# Nanobody design against a Campylobacter DUF1273 domain-containing protein

Target, the DUF1273 protein: MVIALTGHVKVKKALNKTTHPNIETNEEAFEVLEKLIIETINNNFHDNENLVFVSGMAKGADEIFALIAMKMKKKLILCIPNKISWHKSRGADRYDEILNYENVEIKEIKKDYNGGNFYYGYFARNQAMVDLIDDDGALLAFHRYDSGGVVDTIRRAKKANKKIIEF

Starting binder, a nanobody (VHH): QVQLVESGGGLVQAGGSLRLSCAASGFTFSLYRMHWYRQAPGKEREWVAAISPLGIFIHYADSVKGRFTISRDNAKNTVYLQMNSLKPEDTAVYYCNVEDLSSLAKPDNYWGQGTQVTVSA

Here is the predicted structure of the unmutated complex.
Amino acid sequence: MVIALTGHVKVKKALNKTTHPNIETNEEAFEVLEKLIIETINNNFHDNENLVFVSGMAKGADEIFALIAMKMKKKLILCIPNKISWHKSRGADRYDEILNYENVEIKEIKKDYNGGNFYYGYFARNQAMVDLIDDDGALLAFHRYDSGGVVDTIRRAKKANKKIIEF
Amino acid sequence: QVQLVESGGGLVQAGGSLRLSCAASGFTFSLYRMHWYRQAPGKEREWVAAISPLGIFIHYADSVKGRFTISRDNAKNTVYLQMNSLKPEDTAVYYCNVEDLSSLAKPDNYWGQGTQVTVSA
């Protein structure tokens, strides 16, 4: 079972606007998201010995999802836009810790574009994540407001007839 | 019925180490933040450490940072406190506690009996 996540970089903002208006710090928000993701997994994926996690390595929700996979001792696939050296300063705060996880598979997702827009690397990464979702898996969508990355990944998953679990 | 049972306390000389355990039952342990608190005689109960459901986020009181390590084993429904470089001021009864169970109907025995830690000079 392969599960991928799309979600907000600004986790506190997303929670404050919807279900948790009194969260004061980003760390409090990340702890709430940790619980929400675990609950979503437990409610939708029974007996998850074969669970595989796919993270895009962005800040916020992507990072929390990767850390959950590590703590659950599950296989983690990283879909990295462009290359690690480019994305590391732009992505997860605990990037090197996640890269050093023993059960990690790293996929640098490059789009060949002539002098091009680096946003194609992000879009190519989103598609690669969706492509990895199998028939028993799903896209977990932490979707609290419309943002380009979350909306793009949801659209790709719908087009590919992937199961989507919004939470 | 929520149960929290602390163990591993004892008498130790300053500079020594102890490992406390807290066995939990009656709730889905892996969904909840766990805490250690302590209470010295004649003092208010004070917070010591916290660990998030999977241990992604860990916090310590300033008085114990670098000396104490909180951990958990969700397969055993157990939270631990490794206490190193112990000082006489660490002498207290130590309690574990589960956060956010109040939304699930909080039992009166939310705190166990605790485990006594005594650090001699």

Residues are numbered sequentially along each chain, not by an antibody scheme. All structures and binding outcomes here are computed, not measured.

The target site is mostly helical, with acidic Glu27, Glu31 and Glu34, basic Lys35 and Lys71, and nonpolar Phe30, Ile38, Ile64, Leu67 and Ile68. The starting binder meets it mainly through CDR2, helped by Leu31 and Arg33 of CDR1. Each round alters the template, meaning the best design so far, and is compared with it.

## Round 1: G55R and D100R

Predicted affinity for the G55R/D100R variant drops sharply. In the template, CDR2 Gly55 lies at the edge of target Glu34 and Lys71, and CDR3 Asp100 just reaches target Lys35. The variant cannot be placed reliably on the target. Two large, positive arginines near lysines could cause repulsion or crowding, though their effects cannot be separated.

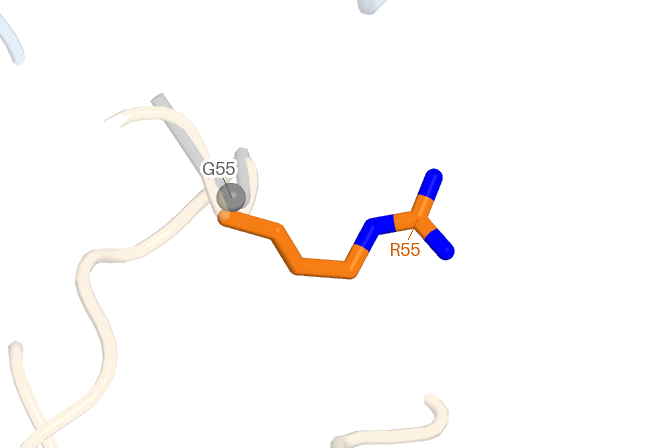
G55R, with the old side chain gray and the new one orange; target residues, blue in close-ups, are too distant to appear here. Dashes in these pictures mark polar contacts in a single prediction; the text counts only contacts that most of the models share.

## Round 2: S52K and L54I

Introducing S52K and L54I into CDR2 greatly lowers predicted affinity. Binder Ser52 and the backbone of Leu54 both hydrogen-bond to target Glu34, while the leucine rests against target Ile38, Ile68 and Lys71. No dependable binding mode emerges for the variant. Lysine complements glutamate in charge, but may be too long for a space that serine fits.

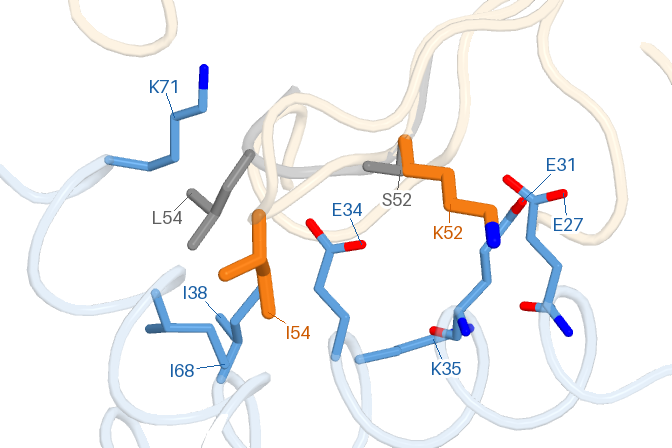
S52K and L54I overlaid on the template's pose, near target Glu34, Ile38, Ile68 and Lys71.

## Round 3: L54V and F57Y

In the modelled complex, the CDR2 pair L54V and F57Y is strongly affinity-reducing. Binder Phe57 normally sits against target Glu27, Phe30, Glu31 and Ile64, but the variant's placement is uncertain. Valine may fall short of the target isoleucines that binder Leu54 reaches, and tyrosine adds a hydroxyl that could be costly to bury.

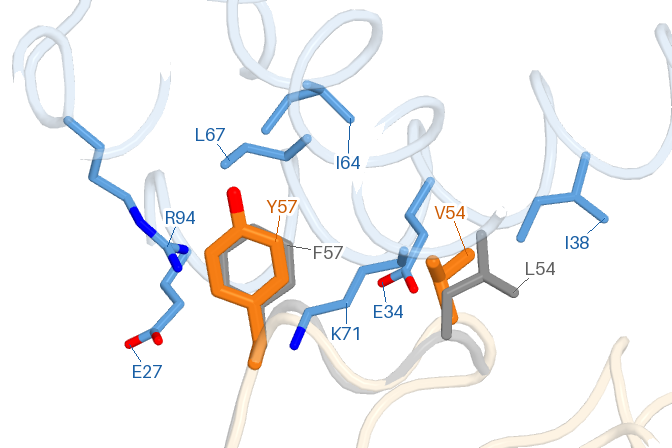
L54V and F57Y superimposed on the template's pose, with target Glu27, Glu34, Ile38 and Ile64.

## Round 4: Y32E and R33N

Scoring places the CDR1 changes Y32E and R33N far below the template in predicted affinity. Binder Tyr32 only grazes target Lys35, whereas binder Arg33 forms a salt bridge with target Glu31. The variant has no trustworthy pose. Removing that positive charge while adding a negative one probably suits this glutamate-rich surface poorly.

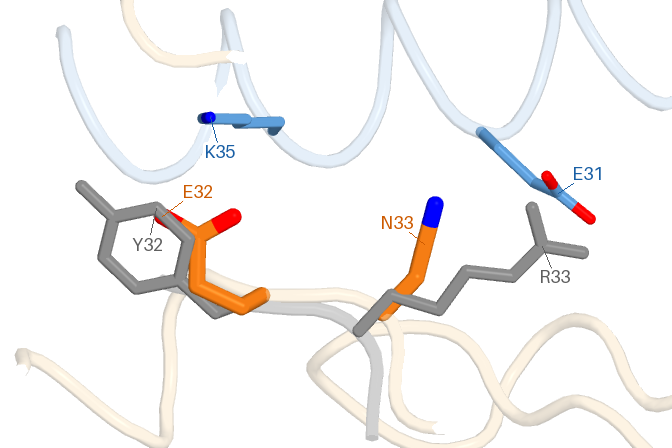
Y32E and R33N beside target Glu31 and Lys35.

## Round 5: F57Y and H59S

Predicted affinity for the F57Y/H59S variant goes down. In the template's CDR2, His59 leans on target Glu27 and hydrogen-bonds to target Glu31, both of which binder Phe57 also touches. The new contacts cannot be read with confidence. Serine may be too short to replace histidine, although the tyrosine, shared with round 3, could also be responsible.

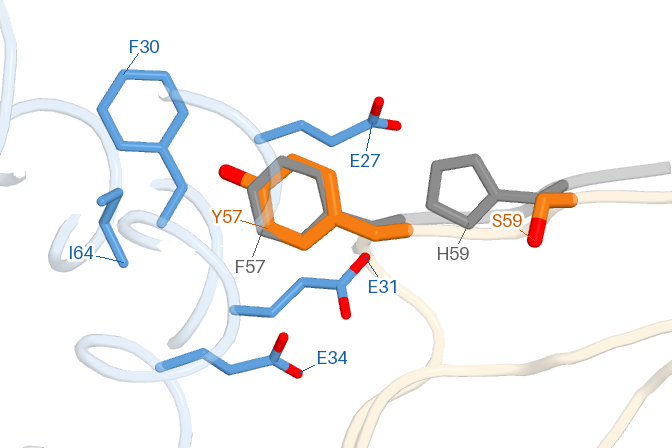
F57Y and H59S with target Glu27, Phe30, Glu31, Glu34 and Ile64.

## Round 6: L54Y and I56R

Putting L54Y and I56R into CDR2 lowers expected affinity steeply. Binder Ile56 nestles against target Glu34, Leu67, Ile68 and Lys71, and its backbone hydrogen-bonds to target Arg94. Together with binder Leu54, it covers a largely nonpolar patch. The variant finds no convincing pose, plausibly because a bulky ring and a charged side chain fit that patch badly.

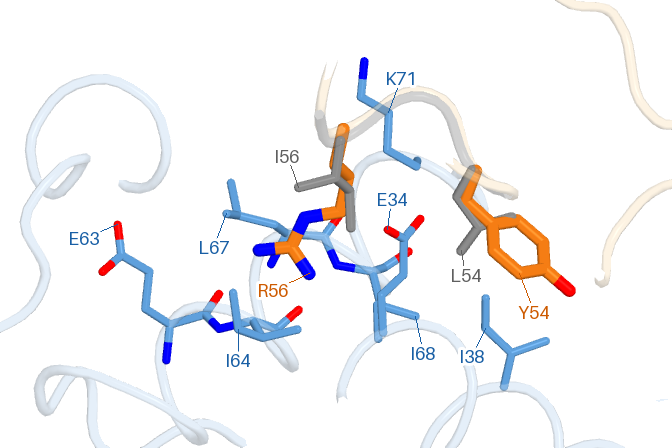
L54Y and I56R laid onto the template's pose, among target Ile38, Leu67, Ile68 and Lys71.

## Round 7: I56V and F57E

The CDR2 combination of I56V and F57E is computed to be heavily affinity-reducing. The template's packing at both positions gives way to an unresolved binding mode. Valine offers less surface to target Leu67 and Ile68, and glutamate would bring a negative charge beside target Glu27 and Glu31, so weaker packing and repulsion are both plausible.

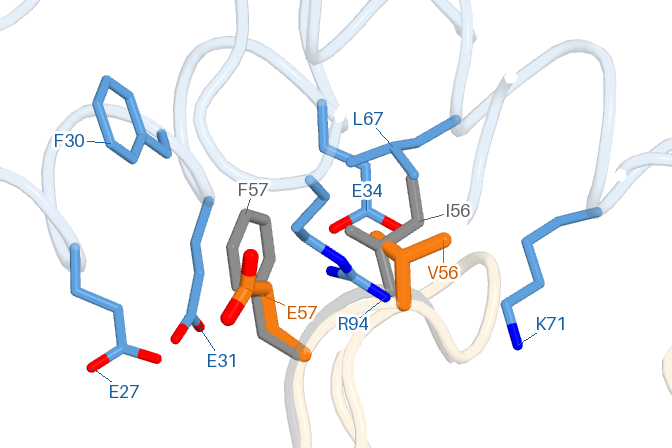
I56V and F57E on the template's pose, with target Glu27, Phe30, Glu31 and Leu67.

## Round 8: G55E, I56L and D100S

Prediction puts the G55E/I56L/D100S variant far beneath the template. Binder Gly55 and Asp100 make only marginal contact beforehand, while Ile56 is closely engaged. No reliable complex shows what replaces this. Leucine's different branching or the added glutamate might disturb CDR2, but none of the three changes is tested alone.

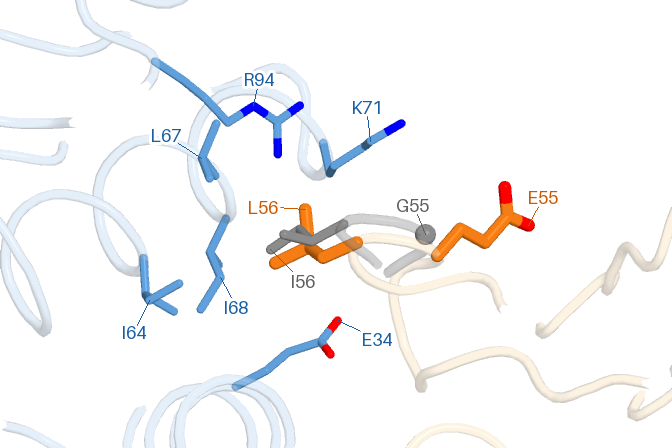
G55E and I56L near target Glu34, Leu67, Ile68, Lys71 and Arg94.

## Round 9: D100N and L101V

Predicted affinity for the CDR3 variant D100N/L101V goes up. Binder Asp100 brushes target Lys35, whereas Asn100 has no persistent contact at this stage, and neither does leucine or valine at 101. The contacts do not explain the gain, though shedding a negative charge may help near an acidic site. Both changes enter the template.

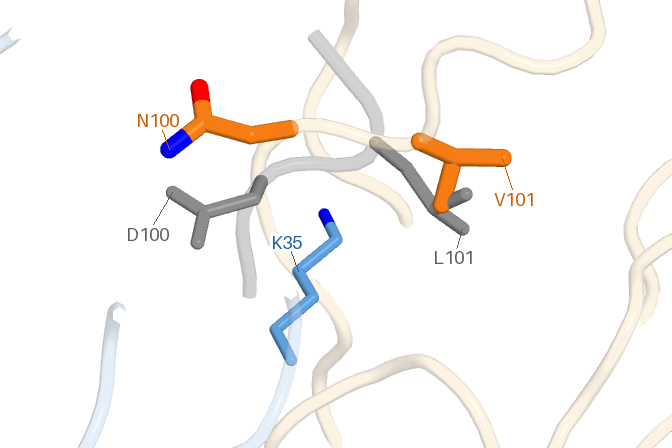
D100N and L101V with target Lys35.

## Round 10: P53L and G55S

Introducing P53L and G55S into CDR2 keeps predicted affinity about the same. Binder Pro53 lies against target Glu34, while Leu53 reaches target Lys35 and Ile38 instead. Binder Leu31 loses its own contact with Ile38, so the trade may be even. Binder Ser55, like the glycine, only skims target Glu34 and Lys71. The template is unchanged.

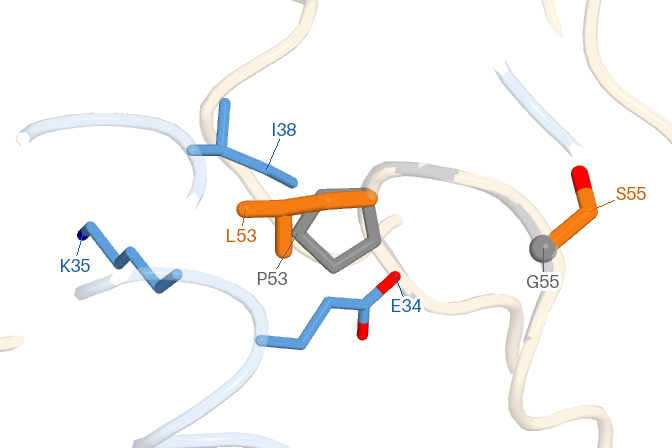
P53L and G55S beside target Glu34, Lys35 and Ile38.

## Round 11: R33K, P53L and S103V

For the modelled complex, R33K, P53L and S103V together are affinity-enhancing. In CDR1, Lys33 preserves arginine's salt bridge to target Glu31. In CDR2, Leu53 again exchanges target Glu34 for Lys35 and Ile38, while binder Leu31 lets go of target Ile38 and Glu39. CDR3 position 103 has no lasting contact before or after.

Since P53L also appears in the neutral round 10, the gain may depend on its companions, but the contacts do not show how. All three changes are carried forward.

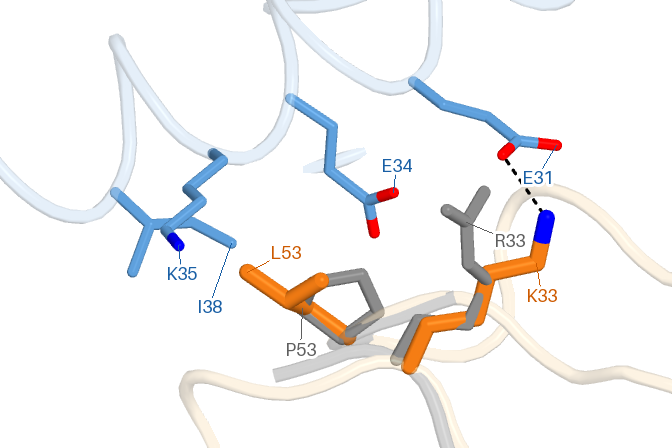
R33K and P53L with target Glu31, Glu34, Lys35 and Ile38.

## Round 12: V101P and S102L

Scoring of V101P with S102L places predicted binding below the template's. Neither CDR3 position holds a stable target contact in either design, so the contacts offer no explanation. Proline may restrict the loop's shape, or leucine may leave a nonpolar group exposed to water. Neither is kept.

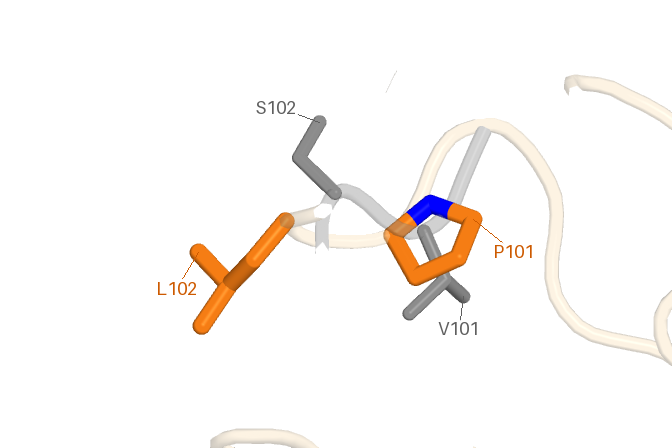
V101P and S102L, with no target residue near enough to draw.

## Round 13: G55S and N109E

Predicted affinity for the G55S/N109E variant rises. CDR2 position 55 stays at the fringe of target Glu34 and Lys71, and CDR3 position 109 has no regular partner as either residue. The new contacts form elsewhere. The backbone of binder Leu31 hydrogen-bonds to target Lys35, and binder Ser102 hydrogen-bonds to that lysine and, through its backbone, to target His20.

This suggests an indirect effect on how the loops sit, which could come from either change. Both join the template.

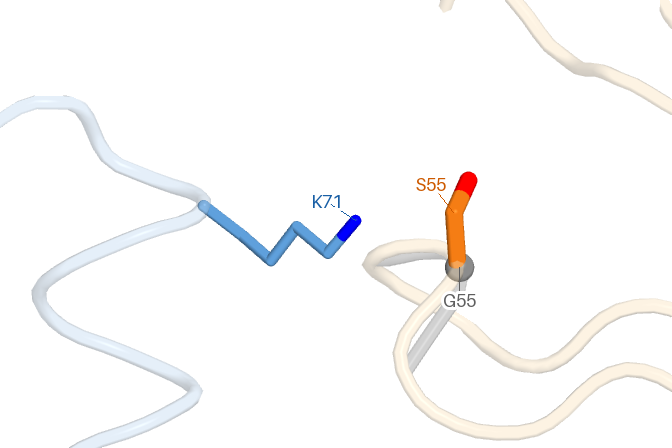
G55S beside target Lys71.

## Round 14: L53F and L54I

Bringing L53F and L54I into CDR2 lowers computed affinity by a wide margin. Binder Phe53 contacts target Glu31, Glu34 and Lys35, giving up leucine's contact with target Ile38. Binder Ile54 retains the partners of Leu54. Elsewhere, target Lys35 loses its hydrogen bond from binder Leu31 and the packing that binder Val101 by now provides, and binder Ile56 parts from target Lys71.

The larger ring may displace neighbouring loops, but L54I also features in the large loss of round 2 and may contribute. The template stands.

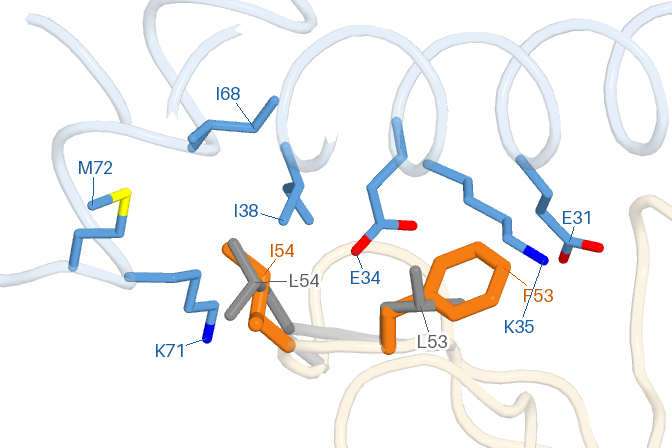
L53F and L54I among target Glu31, Glu34, Lys35, Ile38 and Lys71.

## Round 15: L54N and N100S

The L54N/N100S pair is predicted to be severely affinity-reducing. In this template, CDR3 Asn100 hydrogen-bonds to target Lys35, and CDR2 Leu54 still covers target Ile38 and Ile68. The variant's position on the target is unclear. Polar asparagine probably matches those isoleucines poorly, and the shorter serine may miss the lysine. Neither change is adopted.

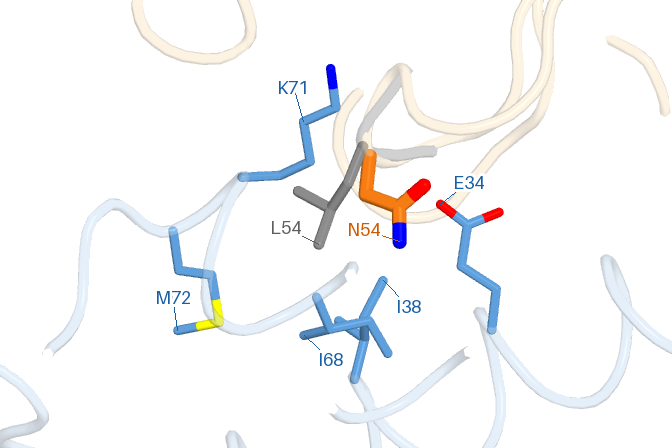
L54N overlaid on the template's pose, near target Glu34, Ile38, Ile68, Lys71 and Met72.

## The final design

The best design is the template from round 13: QVQLVESGGGLVQAGGSLRLSCAASGFTFSLYKMHWYRQAPGKEREWVAAISLLSIFIHYADSVKGRFTISRDNAKNTVYLQMNSLKPEDTAVYYCNVENVSVLAKPDEYWGQGTQVTVSA

It carries R33K, P53L, G55S, D100N, L101V, S103V and N109E. Its predicted binding is far better than the starting design's, and its interface is modelled with confidence.

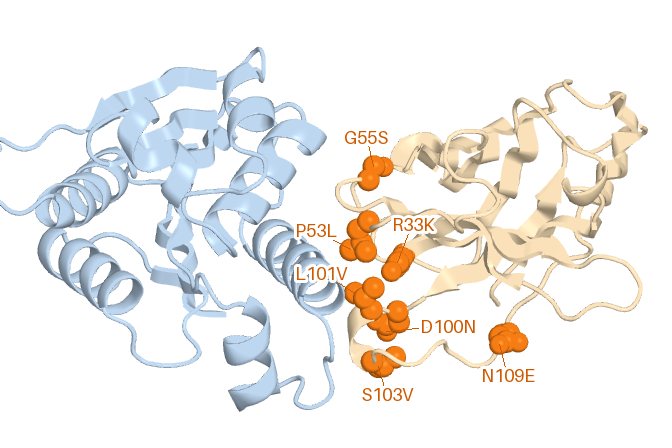
The whole final complex, with the target pale blue, the binder pale orange and side chains that differ from the start as orange spheres.

## What this target wants from a binder

The predictions favor a nonpolar CDR2 core. Binder Leu53, Leu54 and Ile56 between them cover target Ile38, Leu67, Ile68 and the nearby lysines, while binder Phe57 lies against target Phe30, Glu31 and Glu34. Every variant altering position 54, 56 or 57 fares worse, even with conservative replacements, although each includes more than one change.

Around that core, the models favor polar partners for the target's charges. Target Glu34 takes hydrogen bonds from the binder's small Ser52 and the Leu54 backbone. Target Glu31 pairs with binder His59 and a positive residue at 33, either lysine or arginine. Target Lys35 gathers the binder's Leu31 backbone, Asn100 and Ser102, with Val101 packed alongside. Binder Ser102 and Leu104 extend the interface to target loop residues His20 and Ile23, respectively.

On these predictions, it is best to avoid charged or polar replacements in the core, extra bulk at binder position 52, an aromatic ring at 53 and loss of the positive charge at 33. Position 55 is best kept small, as glycine or serine. The favored designs preserve the Leu54, Ile56 and Phe57 core and adjust the residues around it.